The target is a four-helix bundle copper-binding protein from Chlamydiia.

Target sequence: MHQMMECMSICAACAKKCMDEGQKKTAALCAECADVCALAIKSASCQSEFQHQIMDLCAQVCQRCADECSKMQADHCKECAEACRRCAESCSTTHSMS

Starting nanobody, numbered sequentially along the chain: EVQLLESGGGLVQAGDSLRLSCAASGRTDSILAIGWFRQAPGKEREFVAAITWRGGNTYYADSVKGRFTISRDNAKNTVYLQMNSLKPEDTAIYYCAAITLARRRKIPEPDNYDYWGQGTQVTVSS

Predicted complex (target, then binder):
């Protein structure tokens, strides 16, 4: 939960900054990542029957966002990449040992 | 792509300790978790322990809980397996492996690990 909230906020800010700098593809990906994180937070909070599928998507989108932001030199992109990797890890690794 | 290199294996007596290392290189930013697996002659590969790369959450097989400790040094991109109170039953080739693909994953399932080291032999004599 905490990683998803952090990722949502950082990606939204990064999307705005990327748009202001003319980095349209990166901005769109960061904005989409923020939207998916928001959905994942809401789905978990209301115990949606789809929350696990949404978290699976969130992990994948966050990893994709982190991969693209890692290619950028701007500090906000580096911060976004780090937050997205923390979020992808959190959404991906389940405590499903019996 | 990630490369993993195990070290620290060897021949020891029952009751001894060993520390295994798993050094990661390449795209280590893509790592989500590191796991240790082992395979004894004539047996299937079995889960030993795992640690999440950033969060540091640890997972242990029941057979090693209380005796083995997994830890990480992210400054060195290295994961350690401290093996205490070793038994002859712990004799195996020990492999480290990495999960890098972000999907909901069962930590103990070897099919979820995308990259594997070459293995290091641990032999525990009676």
């Amino acid at each position: 939960m905490h990683q998803m909230m952090e990722c949502m906020s950082i990606c939204a800010a990064c999307a705005k900054k990327c748009m202001d700098e003319g980095q349209k593809k990166t901005a769109a990906l960061c904005a989409e990542c923020a939207d998916v994180c928001a959905l994942a937070i809401k789905s978990a909070s209301c115990q949606s029957e789809f929350q696990h599928q949404i978290m699976d998507l969130c992990a994948q989108v966050c990893q994709r966002c982190a991969d693209e932001c890692s290619k950028m030199q701007a500090d906000h992109c580096k911060e976004c990449a780090e937050a997205c990797r923390r979020c992808a890890e959190s959404c991906s690794t389940t405590h499903s040992m019996s | 792509e990630v490369q993993l290199l195990e070290s620290g294996g060897g021949l020891v007596q029952a009751g001894d300790s060993l520390r295994l290392s798993c050094a990661a290189s390449g795209r280590t930013d893509s790592i989500l978790a590191i796991g240790w697996f082992r395979q004894a002659p004539g047996k299937e590969r079995e889960f030993v322990a795992a640690i999440t790369w950033r969060g540091g959450n640890t997972y242990y097989a029941d057979s090693v809980k209380g005796r083995f400790t997994i830890s990480r040094d992210n400054a060195k991109n290295t994961v350690y397996l401290q093996m205490n109170s070793l038994k002859p039953e712990d004799t195996a080739i020990y492999y480290c492996a990495a999960i890098t693909l972000a999907r909901r994953r069962k930590i103990p399932e070897p099919d979820n690990y995308d990259y594997w080291g070459q293995g290091t032999q641990v032999t525990v004599s009676s």

Every structure and outcome here is a computed prediction, not an experimental measurement.

The first design carries S30A/R54K. Binder S30, in CDR1, only grazes target Q63 and R85, while R54, in CDR2, lies against target R85, R86 and E89 and holds E89 by a salt bridge and a backbone hydrogen bond. Predicted binding is greatly reduced, and no reliable binding mode emerges. Lysine keeps the charge but lacks arginine's flat guanidinium group, which may matter here, although S30A could also be responsible.

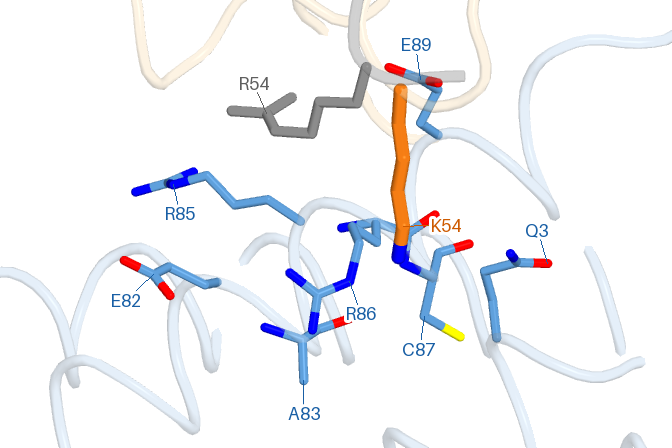
R54K, overlaid on the earlier pose near target R85, R86 and E89, with the old side chain gray, the new one orange and target residues blue. Each close-up shows one of several predicted models, with close polar atoms joined by dashes; a bond that most other predictions lack is treated as absent in the text.

D29S/R54F, also made from the starting design, changes R54 together with CDR1 residue D29, which rests on target R85 and forms a salt bridge with it. This design is predicted to bind far more weakly, and its placement is uncertain. Both new side chains are neutral, so the loss of charge pairing with target R85 and E89 is a plausible cause.

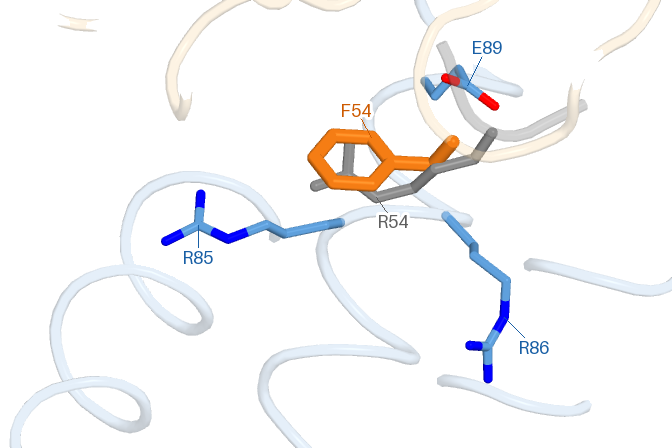
R54F beside target R85, R86 and E89.

R54H/G55Y pairs a replacement of R54 with one of its neighbor G55, whose backbone hydrogen-bonds to target E89. Predicted binding is reduced. H54 keeps the packing and hydrogen-bonds to E89 without forming a salt bridge, and Y55 reaches target Q3 and R86. Elsewhere, binder L32 meets target A88, while binder R103 leaves target Q60. The added packing may not make up for the missing salt bridge, but the two replacements cannot be judged separately.

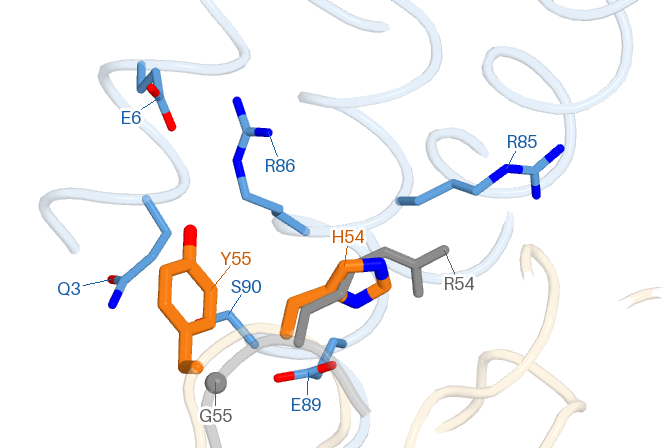
R54H/G55Y among target Q3, R85, R86 and E89.

L32S alters a CDR1 leucine that sits against target E89. The replacement is expected to hurt badly, and the nanobody has no well-defined position on the target. Because it is made alone, the effect belongs to this site. Leucine probably covers the nonpolar stem of the glutamate or supports the binder's loops, and a small, polar serine would do neither well.

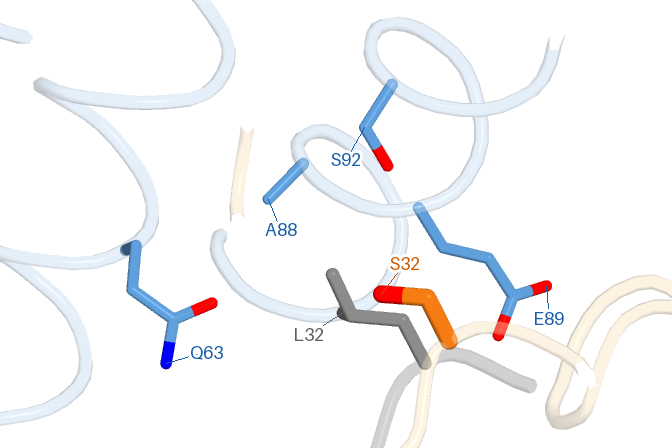
L32S near target A88, E89 and S92.

T52R lengthens a CDR2 residue that nestles against target E89 and T93. The design is predicted to bind more weakly, with no dependable pose. A positive charge might seem a natural partner for E89, but arginine may simply be too long for the space that threonine occupies.

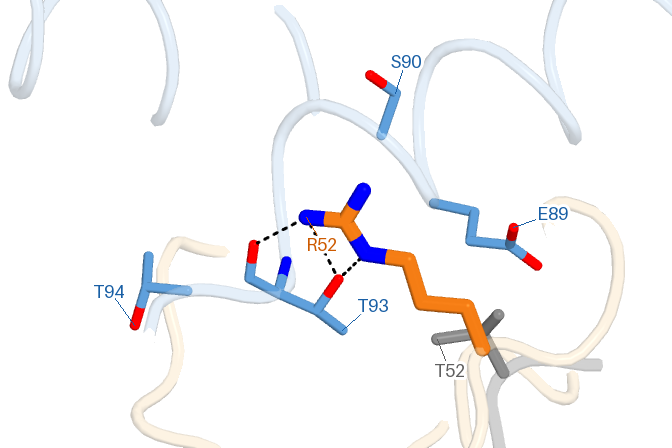
T52R near target E89 and T93.

D29W/L32H puts rings in place of the binder's salt-bridge partner for target R85 and the leucine on target E89. Predicted binding is sharply reduced, and the complex is poorly defined. Tryptophan cannot supply the negative charge, and histidine, like serine, is more polar than leucine. Either change could account for the result.

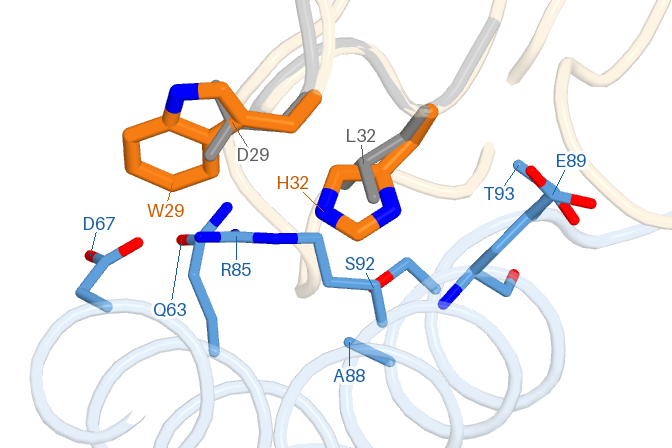
D29W/L32H, overlaid on the earlier pose near target R85, A88 and E89.

In D29S/R54S, serines replace the binder residues that pair with target R85 and E89. The design is expected to bind much more weakly and finds no convincing placement. With D29S present, a small side chain at 54 fares as poorly as the large phenylalanine, which suggests that missing charges matter more than size.

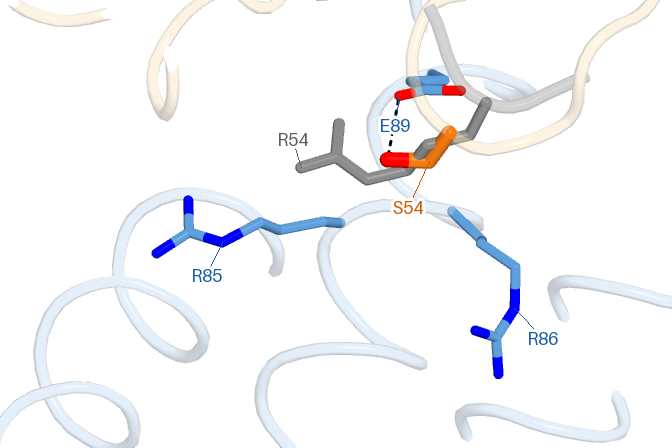
R54S beside target R85, R86 and E89.

D29F/L101N changes the aspartate on target R85 and a CDR3 leucine that only brushes target Q63. Predicted binding is again greatly reduced, with no trustworthy pose. D29 has the more substantial contact, so its loss is the likelier cause, though an effect of L101N on the loop cannot be excluded.

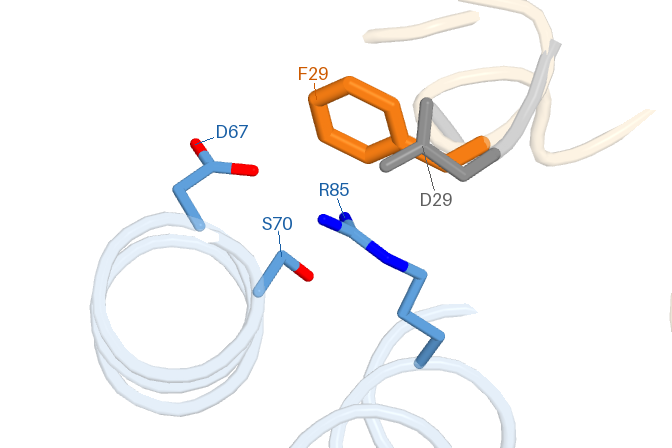
D29F, overlaid on the earlier pose near target D67 and R85.

R54F/R105Y replaces the arginine on target E89 and a CDR3 arginine whose backbone hydrogen-bonds to the backbone of target S92. The pair is expected to hurt severely, and the binding mode is unresolved. Tyrosine could in principle keep a backbone bond, so suspicion falls mainly on R54F. The starting design remains the running best.

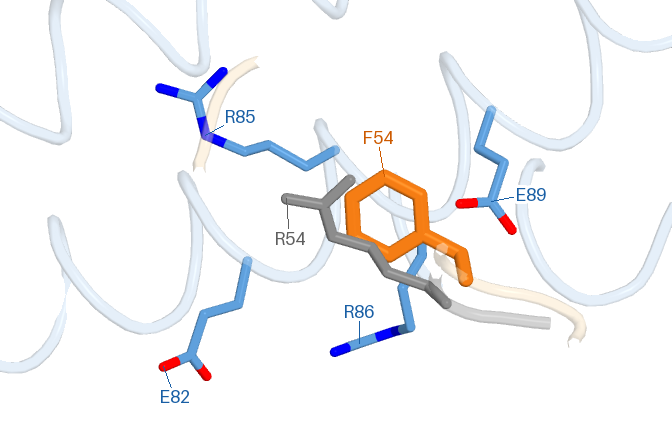
R54F, overlaid on the earlier pose near target R85, R86 and E89.

Y59L/L101R involves two peripheral binder residues: Y59, in CDR2, has no consistent target contact, and L101 skims target Q63. Predicted binding is improved, and this design becomes the running best. L59 now lies against target M97, while R101 remains marginal. In CDR3, I107 gains contact with target S96 and M97, the R105 backbone bonds to S96, and P108 leaves M97. Leucine suits methionine's flexible, nonpolar side chain, so better packing around the target's tail is a reasonable explanation, although neither replacement is tested alone.

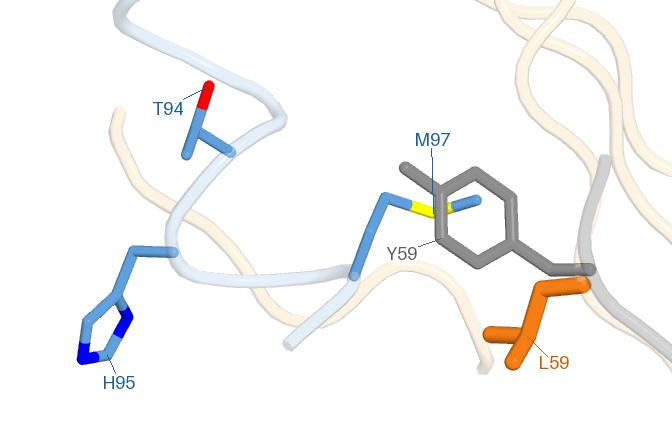
Y59L near target H95 and M97.

G55L, added to this new background, gives a side chain to the glycine whose backbone bonds to target E89. The design is predicted to bind more tightly and is carried forward. L55 keeps that bond and packs against target Q3, R86, E89 and S90. Binder T52 gains a hydrogen bond to E89, the R54 salt bridge to E89 is present, and P108 returns to target M97, although I107 slips from target S96. Leucine probably fills vacant space and steadies the polar contacts around E89.

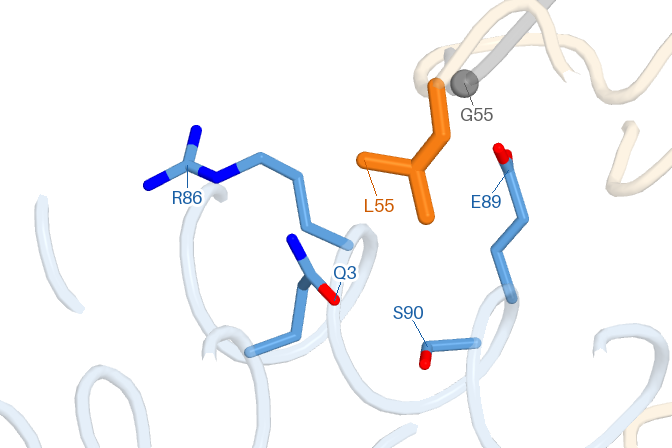
G55L among target Q3, R86, E89 and S90.

G56Q/A102G changes a CDR2 glycine at the fringe of target E89 and a CDR3 alanine that packs against target A59 and Q63, with a backbone bond to Q63. Predicted binding is much reduced. Q56 remains peripheral. G102 keeps the Q63 bond and adds one to the backbone of target Q60, but the packing disappears, while binder L32 picks up target A88. Losing the methyl group may loosen CDR3, or CDR2 may need the flexibility of glycine at 56.

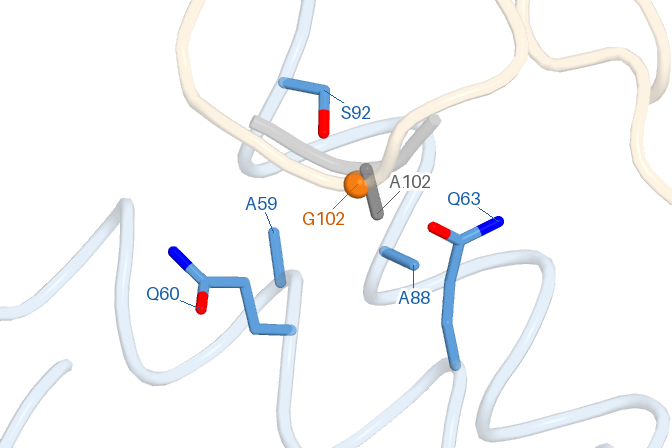
A102G near target A59, Q60 and Q63.

L55F enlarges the binder leucine lying on target Q3, R86, E89 and S90. Predicted binding is essentially unchanged, and the running best keeps leucine. Phenylalanine touches the same residues. Binder R104 gains a hydrogen bond to target H52, while binder T52 and R103 lose theirs to target E89 and S92. The site appears to accept either hydrophobic side chain, with no reward for extra bulk.

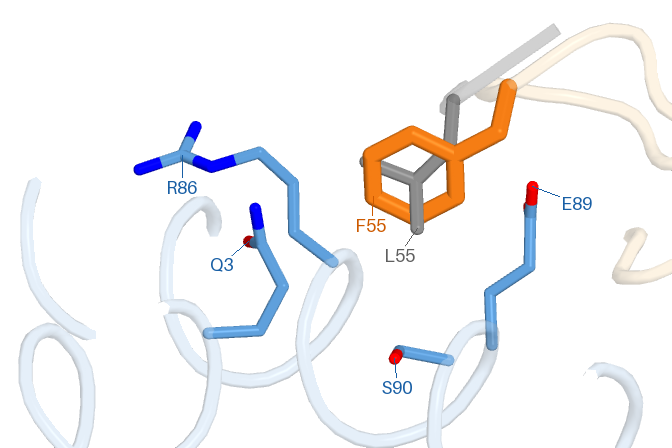
L55F among target Q3, R86, E89 and S90.

G56Y/R103S alters the glycine near target E89 and a CDR3 arginine that, in the running best, forms a salt bridge with target D56, lies on Q60 and bonds to S92 through its backbone. The design is predicted to bind far more weakly. Y56 adds no real contact, and S103 only grazes target D56 and H95. Binder I107 regains target S96, but L55, A102 and R104 lose packing on target R86, Q63 and M55, respectively. Serine's lack of reach and charge could explain this, but both designs that replace binder G56 fare badly, so that change may contribute.

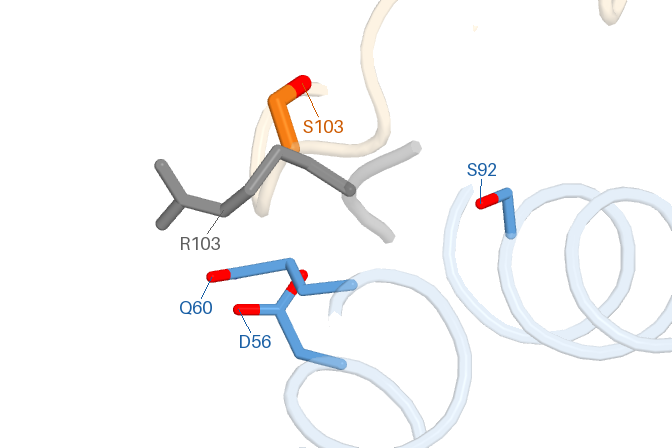
R103S near target D56, Q60 and S92.

T52D/L59E places acids at the binder threonine that contacts target E89 and T93 and at the leucine on target M97. Predicted binding is greatly reduced, and no credible pose is found. Aspartate would likely repel E89, while glutamate would be a poor partner for methionine. Their separate effects are unknown.

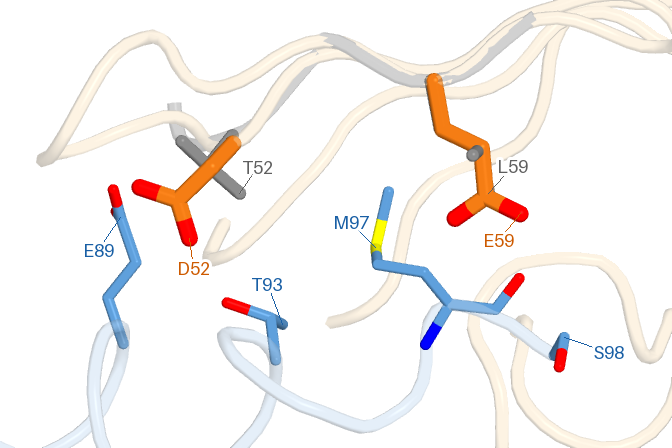
T52D/L59E, overlaid on the earlier pose near target E89, T93 and M97.

S30Y enlarges a CDR1 serine that makes only glancing contact with target Q63. The replacement is expected to hurt. Y30 packs against target D67, but binder R27 loses its salt bridge to that residue, and the bond from binder R103 to target S92 also goes. The ring seems to displace a better partner for the aspartate, showing that a new contact can cost an existing one.

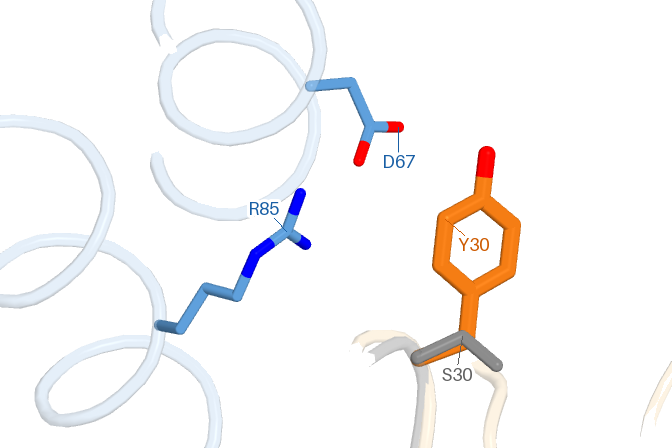
S30Y near target D67 and R85.

A33V/R105H changes a CDR1 alanine at the edge of target T93 and the CDR3 arginine whose backbone pairs with target S92. Predicted binding is improved, and both replacements are kept. V33 still scarcely reaches T93, and H105 preserves the backbone bond. Binder I107 regains packing on target S96, while R104 loses a hydrogen bond to the backbone of target C91 and P108 leaves target M97. These shifts do not clearly explain the gain or show which replacement provides it.

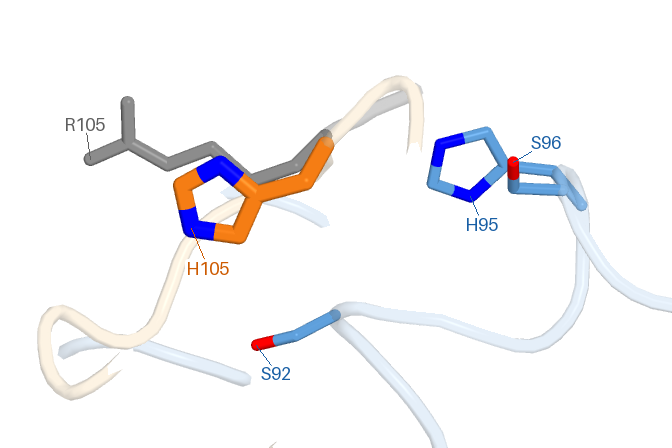
R105H near target S92, H95 and S96.

This design is the overall best. It carries A33V/G55L/Y59L/L101R/R105H, has a confidently modelled interface and is predicted to bind far more tightly than the starting nanobody.

Final sequence: EVQLLESGGGLVQAGDSLRLSCAASGRTDSILVIGWFRQAPGKEREFVAAITWRLGNTLYADSVKGRFTISRDNAKNTVYLQMNSLKPEDTAIYYCAAITRARRHKIPEPDNYDYWGQGTQVTVSS

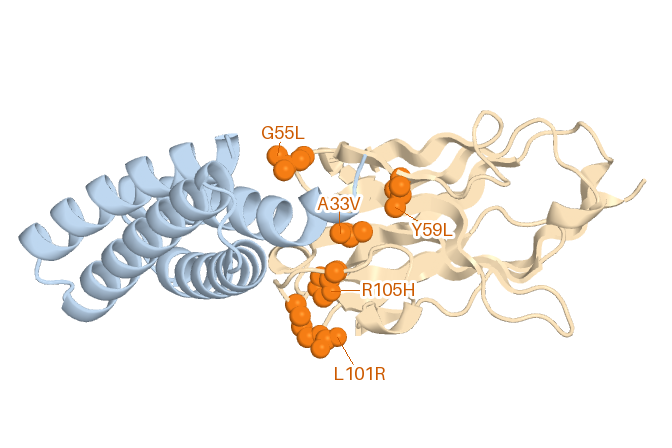
The whole final complex, with the target pale blue, the binder pale orange and the side chains that differ from the start as orange spheres.

The predictions favor a binder that surrounds target E89 and pairs with the charges nearby. That means leucine at binder position 32, a compact threonine at 52, arginine at 54 and a hydrophobic side chain, leucine or phenylalanine, at 55. Binder D29 and R27 supply opposite charges for target R85 and D67. The case for D29 and R54 is consistent but indirect, since neither is replaced alone.

In CDR3, the predictions favor preserving the backbone bonds from T100 and A102 to target Q63, and from positions 103 and 105 to target S92. Alanine at 102 provides close packing, and R104 lies along target H52, M55, D56 and H95. Arginine is the safer choice at 103, whereas 105 accepts histidine. Target M97 is well served by nonpolar partners, here binder L59 and I107.

The changes to avoid, according to these predictions, are a small polar residue at binder position 32, a long side chain at 52 and a bulky ring at 30. Designs that put acids at 52 and 59, give up D29 or R54, or replace G56 also fare poorly, though always through paired replacements. The clearest predicted gain from a single replacement comes from adding hydrophobic packing beside target E89 while leaving its polar partners in place.